# Side-chain swaps in a nanobody against a helicase associated domain-containing protein

The starting design is a 114-residue nanobody (VHH), modelled on a helicase associated domain-containing protein from Streptomycetaceae. The target sequence may represent a single domain of that protein.

Target sequence: MAFRSAVSAPAAAGPEVSHAEKEQRNLATAAQFRAREGHLNVPRKHKETLALPDGTTVEVGLGLFITNSRSHCGDIPAARAARLTELGMRWA

Starting nanobody: QVQLQESGGGLVQAGGSLRLSCAASGSDVSNDLMGWYRQAPGKQREFVAISKKSEAEYAGSVKGRFTISRDNAKNTVYLQMNSLEPEDTAVYYCNVIFRGGEYWGQGTQVTVSA

Here is the predicted structure of the unmutated complex.
């Protein structure tokens, strides 16, 4: 009997999140942080909790999102740059 | 070291049009994100339009009325504003976003009378 612990270490495979949905979650947490804190100076390691419509929550790596967006501002979508700038993003 | 100079603002009656210009000097900005933002008295600055190469995005409140465009030979970005409403009254700012920074113009006043 080959005991693959088939469910003893299942990958916590949540549903795959599309690139568009991931982007929307990132921007939603940026707006949430700004509304709470009054600025968008997000620590790099900060994770923001986002409530989903189904009543569950996810943690979003907002600090990394902001840091990566600043670092790659020449390659990010124009819509992202626009929304972050509106929310008070410092690109320097 | 980029300097941005906005022009083209003024007083216009509702339903009218204006074209704003933002001329960049000091560096070629053809491949950078350039955009327009506005601030009305007592309100926070808000996004209006942004352009990168051929890509453009607009705030919902101006979609269909405003058009952003570029003339890379003149290192200039434009905002054509049609069907203006009193709620469009604001100081309009141009900016450029690049790796490691941003520059802003000093702004140009647009006043739309009823």
């Amino acid at each position: 009997m080959a005991f693959r612990s088939a469910v003893s270490a299942p990958a916590a495979a949540g549903p795959e999140v599309s690139h568009a949905e991931k982007e929307q979650r990132n921007l939603a947490t940026a707006a949430q942080f700004r509304a709470r804190e009054g600025h968008l100076n997000v620590p790099r390691k900060h994770k923001e909790t986002l409530a989903l419509p189904d009543g569950t929550t996810v943690e979003v790596g907002l600090g990394l999102f902001i840091t990566n967006s600043r670092s790659h501002c020449g390659d990010i979508p124009a819509a992202r740059a626009a929304r972050l700038t509106e929310l008070g993003m410092r690109w320097a | 070291q980029v300097q941005l100079q906005e022009s083209g603002g003024g007083l216009v009656q509702a339903g009218g049009s204006l074209r704003l210009s933002c001329a960049a000097s000091g560096s070629d900005v053809s491949n950078d994100l350039m955009g327009w933002y506005r601030q009305a008295p007592g309100k926070q600055r808000e996004f209006v339009a942004i352009s990168k190469k051929s890509e453009a995005e607009y705030a919902g409140s101006v979609k269909g009325r405003f058009t952003i465009s570029r003339d890379n030979a003149k290192n200039t970005v434009y905002l054509q504003m049609n069907s203006l409403e009193p709620e469009d009254t604001a100081v309009y700012y141009c900016n450029v976003i690049f790796r490691g920074g941003e520059y802003w113009g000093q702004g140009t006043q647009v006043t739309v009378s009823a």

Residues are numbered sequentially along each chain, without an antibody numbering scheme. All structures and effects on binding come from computational prediction and are plausible estimates, not measurements.

The nanobody sits against a helical stretch of the target and the loops on either side, using both its CDRs and its framework. Framework residues Y37 and W104 lie against target T85, while F47 meets target A82 and E86 and hydrogen-bonds to E86 through the backbone. L33 in CDR1 touches target A78. In CDR2, I50 covers target A78 and A82, E57 touches target A79, and K52 hydrogen-bonds to the backbone of target G74. In CDR3, I97 rests on target C73 and W91, and E102 also reaches W91.

Each step makes one swap in the baseline, the best design up to that point, and is compared with it.

## Step 1: K52T

When it comes to K52T in CDR2, predicted binding to the target gets better. The long lysine hydrogen-bonds to the backbone of target G74, whereas the short, branched threonine rests against target A78, and the nanobody settles into a different position.

Binder L33 moves from target A78 to C73 and W91, and binder F47 gains target T85 while giving up its hydrogen bond to E86. Binder I50 loses contact with target A78. A compact residue at 52 probably permits a better overall fit, worth more than the lost hydrogen bonds. K52T enters the baseline.

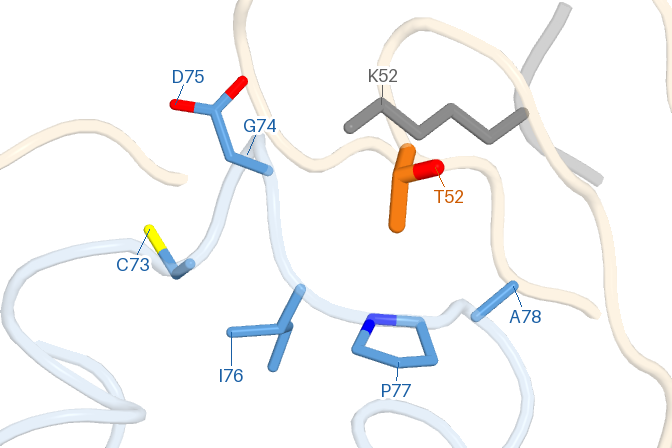
K52T beside target C73 to A78, with the old side chain in gray, the new one in orange and the target's residues in blue. Here and below, any dashes link polar atoms that lie close in one sampled model; a bond that most other predictions lack is treated as absent in the text.

## Step 2: D32N

Assuming the binder acquires D32N in CDR1, the complex is predicted to be much more stable. Aspartate and asparagine both only graze target G74, and the one new contact lies elsewhere, between binder I97 and target C73.

The swap removes a negative charge while preserving shape, which might ease repulsion near target D75 or help CDR1 settle. The contacts alone do not explain so large a gain. D32N joins K52T in the baseline.

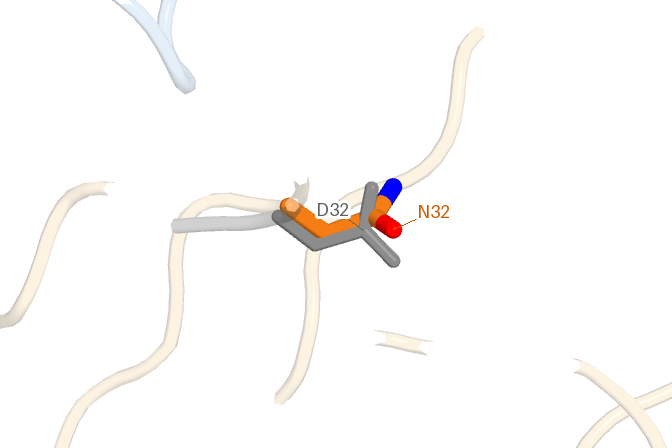
The D32N swap, with no target residue near enough to be drawn.

## Step 3: I50L

Bearing the I50L substitution in CDR2, the binder is expected to bind with about the same strength. Isoleucine covers A81 and A82 on the target helix, and leucine keeps both while also reaching A78.

Alanines offer a low, nonpolar surface that either branched side chain can apparently cover, so the added contact brings no clear benefit. The baseline keeps I50.

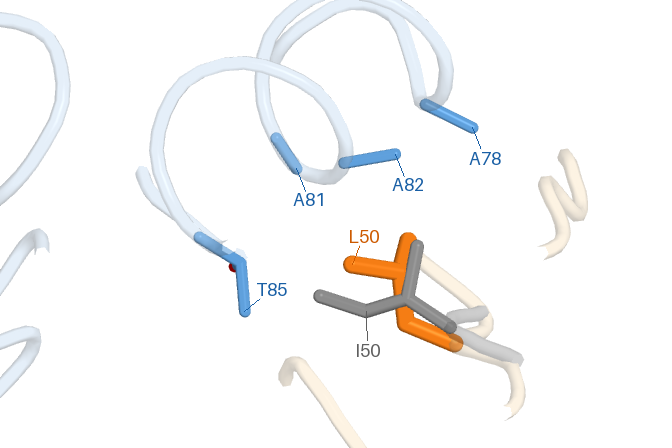
I50L alongside target A78, A81, A82 and T85.

## Step 4: N31K

With N31K in CDR1, modelled binding gets much worse. Like the asparagine it replaces, the lysine makes only marginal contact with target G74. Farther away, binder E102 loses a contact that it has in the baseline with target A92.

These small changes do not account for the drop. Asparagine may support the local conformation of CDR1 in a way that a long, charged side chain cannot. N31 stays.

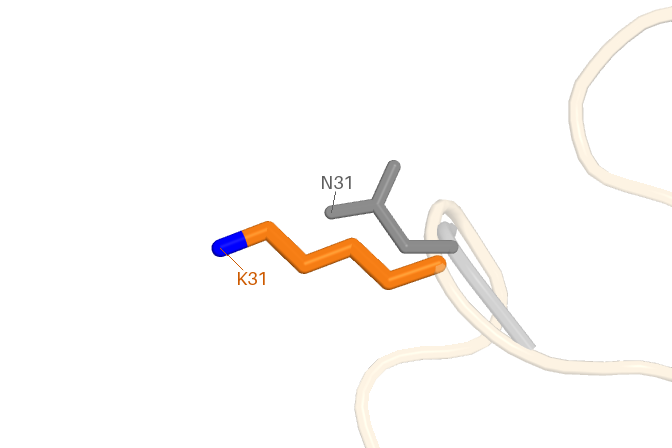
The N31K swap, with no target residue within drawing range.

## Step 5: K53G

If the binder takes on K53G in CDR2, the computed complex is much less stable. In the baseline, K53 lies along target D75, forms a salt bridge with it and makes a backbone-to-backbone hydrogen bond with target G74. Glycine retains only a faint contact with G74. Binder T52 also loses target G74, and binder E102 loses target A92.

Removing the side chain removes the charge pair, and glycine's flexibility probably loosens the backbone pairing too. K53 appears to anchor CDR2 to this target loop and is retained.

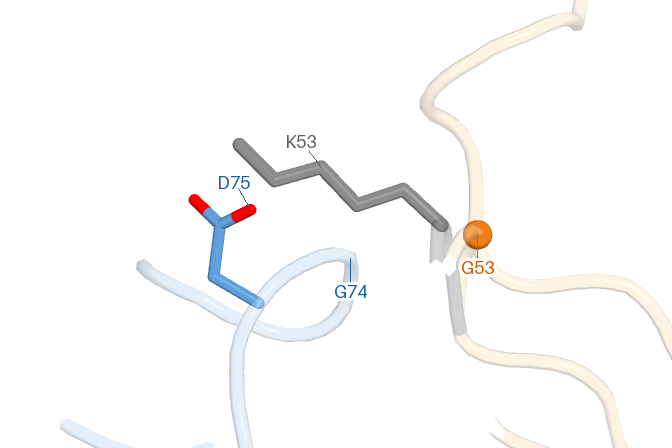
K53G next to target G74 and D75.

## Step 6: E55L

Carrying E55L in CDR2, the binder is predicted to bind the target less strongly. The glutamate lies against target A78 and hydrogen-bonds to its backbone, while leucine hardly reaches that residue. The contact between binder E102 and target A92 is lost as well.

A78 sits at the start of the target helix, where backbone NH groups typically lack partners within the helix. A side-chain oxygen can satisfy such a group and leucine cannot, which probably explains the loss. The baseline keeps E55.

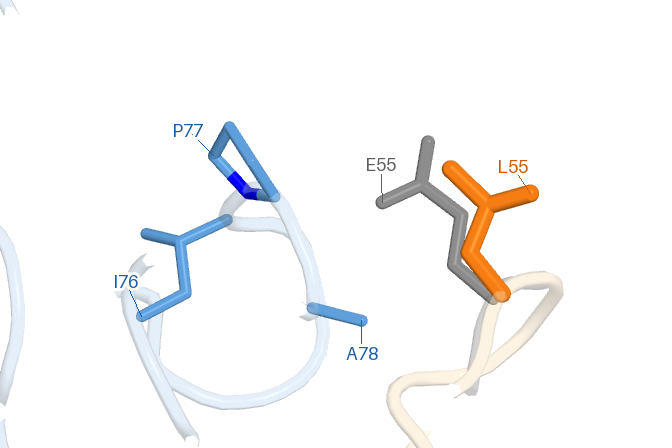
E55L near target I76, P77 and A78.

## Step 7: T52K

As for T52K, which restores the original CDR2 lysine, predicted binding gets much worse. Threonine's contacts with target G74 and A78 give way to a hydrogen bond with the G74 backbone, and the nanobody moves on the target.

The earlier arrangement returns. Binder L33 leaves target C73 and W91 for A78, binder I50 regains A78, and binder F47 trades target T85 for the hydrogen bond to E86. This reversal supports the inference that residue 52 governs how the whole interface sits, now with N32 present. T52 is kept.

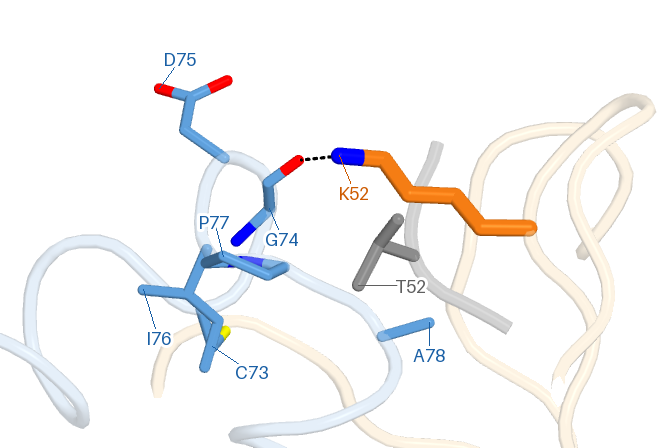
T52K against the target segment from C73 to A78.

## Step 8: I97F

Should the binder acquire I97F in CDR3, the complex is expected to be much less stable. Isoleucine touches both C73 and W91 of the target, whereas phenylalanine keeps only W91.

An aromatic ring might seem a natural partner for tryptophan, but this patch appears to suit a branched aliphatic side chain that can reach the cysteine too. Greater hydrophobic bulk does not make up for the change in shape. I97 remains.

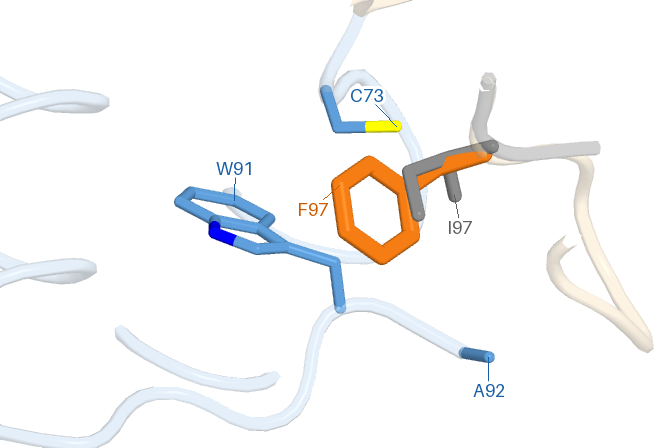
I97F with target C73, W91 and A92.

## Step 9: T52L

Bearing T52L in CDR2, the binder has a much lower predicted affinity. Leucine keeps the contact with target G74 but touches I76 in place of A78. Its neighbour, binder K53, loses both the backbone hydrogen bond to target G74 and its close packing with D75. Binder L33 gains target A81 and loses C73.

Leucine is probably too bulky for this spot, holding CDR2 away from the target loop. An uncharged side chain is thus not sufficient, and the baseline keeps T52.

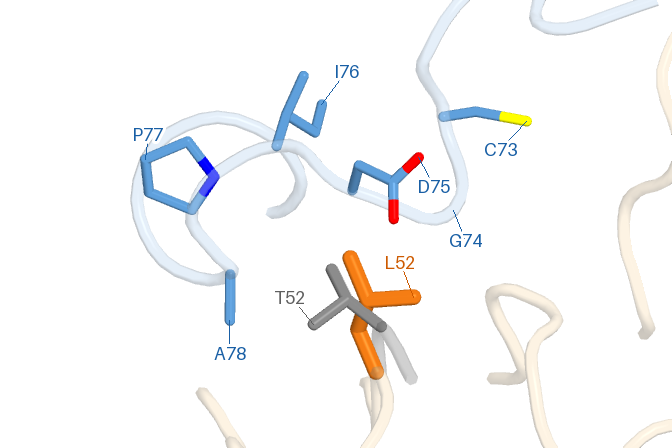
T52L beside target residues C73 to A78, including G74 and I76.

## Step 10: E55Q

When it comes to E55Q in CDR2, computed binding stays about where it was. Glutamine reproduces both the glutamate's contact with target A78 and its hydrogen bond to the A78 backbone.

Set beside the leucine of step 6, this suggests that position 55 needs a hydrogen-bond acceptor of suitable reach and can do without the negative charge. With no clear gain, E55 stays.

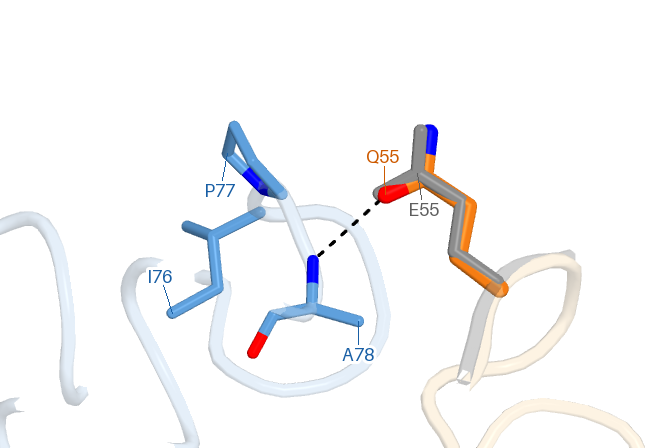
E55Q close to target I76, P77 and A78.

## Step 11: T52R

Assuming the binder acquires T52R in CDR2, the modelled complex is less stable. Arginine replaces threonine's snug contacts at target G74 and A78 with hydrogen bonds to the backbone of G74 and I76.

The nanobody shifts much as it does with lysine. Binder L33 and I50 meet target A78, L33 loses target C73 and W91, and binder F47 exchanges target T85 for the hydrogen bond to E86. Arginine's hydrogen bonding may soften the penalty relative to lysine and leucine, but all three larger residues fall short of threonine, which is retained.

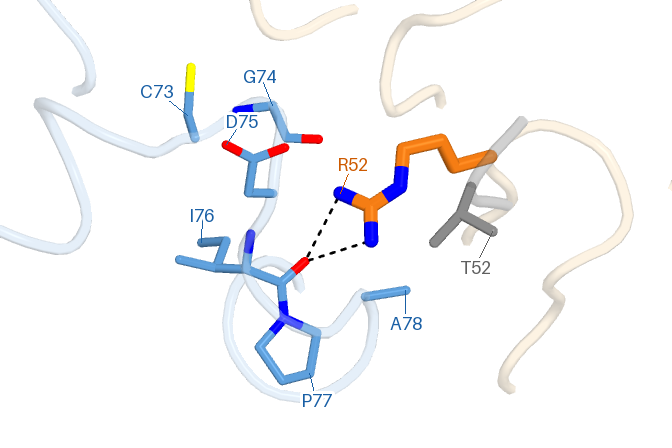
T52R near target C73 to A78, with the previous binder superimposed on the new pose.

## Step 12: E57D

With the E57D substitution in CDR2, the binder is predicted to bind the target more strongly. Glutamate and aspartate both lie against A78, A79 and A82 on the target helix, so the contacts do not reveal the source of the gain.

Aspartate carries the same charge on a side chain one methylene shorter. It may sit more neatly against the flat alanine surface, or give up less freedom of motion on binding. E57D is carried forward with K52T and D32N.

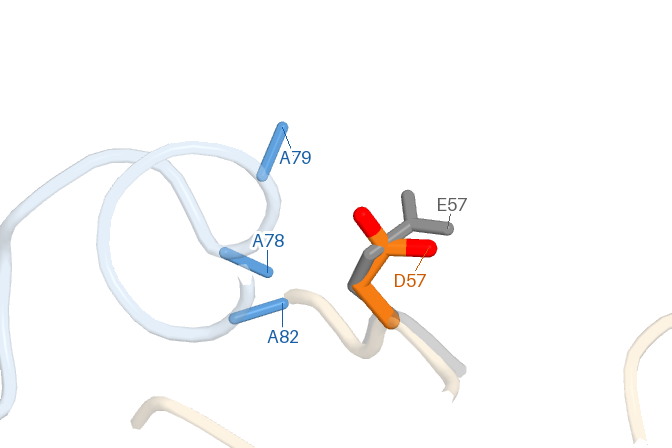
E57D facing target A78, A79 and A82.

## Step 13: E55Q

For E55Q, now in the baseline containing D57, expected binding is essentially unchanged. Glutamine again touches target A78 and hydrogen-bonds to its backbone, just as glutamate does.

Shortening the nearby acidic side chain at 57 therefore does not seem to alter what position 55 requires. The baseline still holds E55.

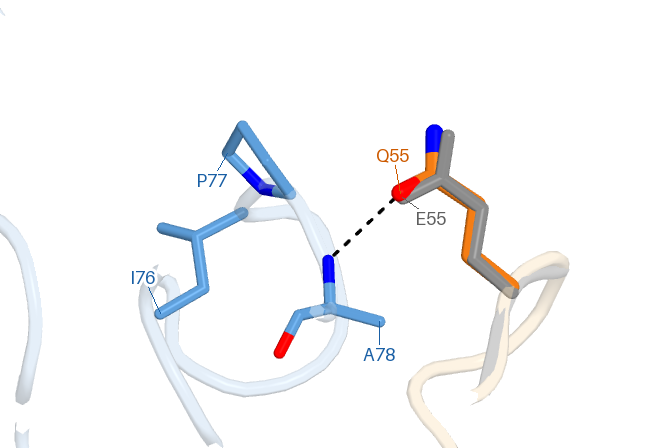
E55Q in the D57 background, with target I76, P77 and A78.

## Step 14: K53R

Given K53R in CDR2, the complex is predicted to be about as stable as before. Arginine preserves the salt bridge with target D75 and the backbone hydrogen bond with target G74, although it no longer nestles against D75 as lysine does.

Together with the glycine result, this suggests that the charge pair and backbone pairing matter more than the exact shape of the basic side chain. K53 is kept.

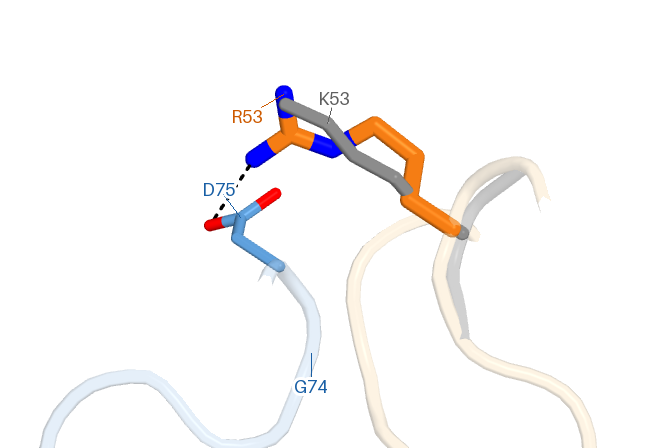
K53R beside target G74 and D75.

## Step 15: I50M

Bearing I50M in CDR2, the binder is computed to bind the target less strongly. Methionine keeps isoleucine's contacts with target A81 and A82 and extends to T85, so no lost contact explains the decline.

Since leucine is tolerated here, the helix face may prefer a compact, branched side chain to a long, flexible one that is costlier to hold in place. I50 stays.

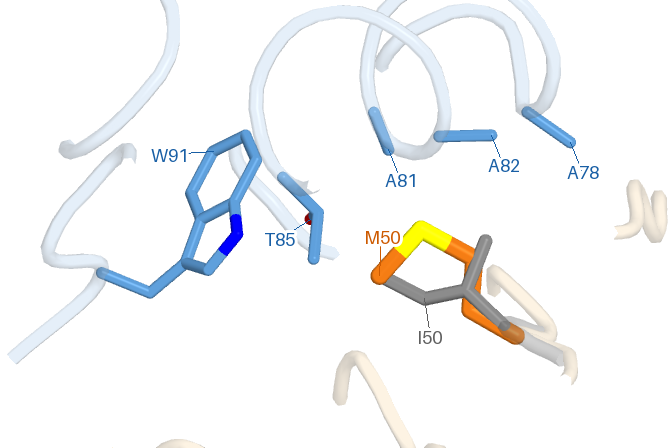
I50M with target A78, A81, A82, T85 and W91.

## Step 16: G101R

When it comes to G101R in CDR3, predicted binding gets better. Glycine and arginine both merely brush target A92, and neighbouring binder E102 loses its contact with that residue.

The contacts offer no explanation for the gain. Replacing glycine may stiffen CDR3, or the positive charge may be useful near the end of the target chain. The E102 contact also disappears in steps 4 to 6, so its loss is a poor guide to the outcome. G101R enters the baseline.

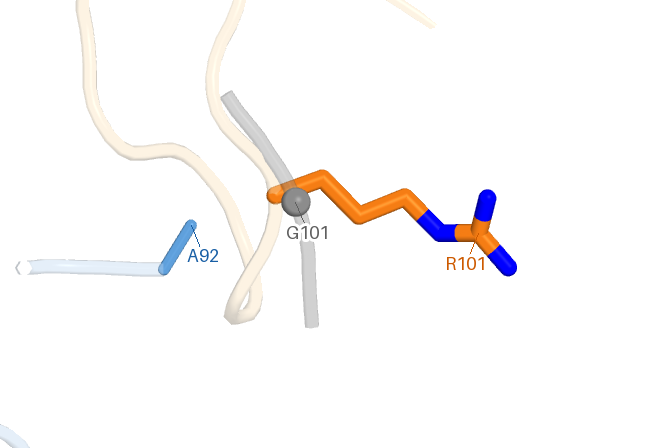
G101R near target A92.

## The resulting design

The best design combines D32N, K52T, E57D and G101R. Its predicted binding is much better than that of the starting nanobody, and its interface is modelled with confidence.

Final nanobody: QVQLQESGGGLVQAGGSLRLSCAASGSDVSNNLMGWYRQAPGKQREFVAISTKSEADYAGSVKGRFTISRDNAKNTVYLQMNSLEPEDTAVYYCNVIFRGREYWGQGTQVTVSA

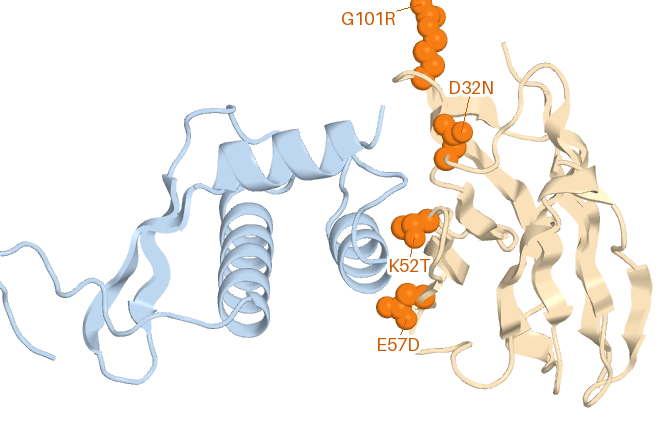
The whole final complex, with the target in pale blue, the binder in pale orange and the side chains that differ from the start as orange spheres.

## What this target wants from a binder

The predictions favor a CDR2 fitted closely to the target's G74–I76 loop and the start of the following helix. This calls for a compact threonine at binder position 52, lysine or arginine at 53 to pair with target D75, and glutamate or glutamine at 55 to hydrogen-bond to the backbone of target A78. Along the helix's alanine face, they favor isoleucine or leucine at 50 and aspartate over glutamate at 57.

On one flank, binder L33 and I97 cover target C73 and W91. On the other, framework Y37 meets target T85 and F47 spans A82, T85 and E86. Of these binder positions, only 97 is tested by a swap. At the rim, the predictions favor asparagine at 31 and 32 and arginine at 101, for reasons the contacts leave open.

The choices to avoid are lysine, arginine or leucine at 52, glycine at 53, leucine at 55, methionine at 50, phenylalanine at 97 and lysine at 31. Added bulk or an extra hydrogen bond is no guarantee of progress, and the predictions favor side chains that keep CDR2 seated and the C73–W91 patch covered.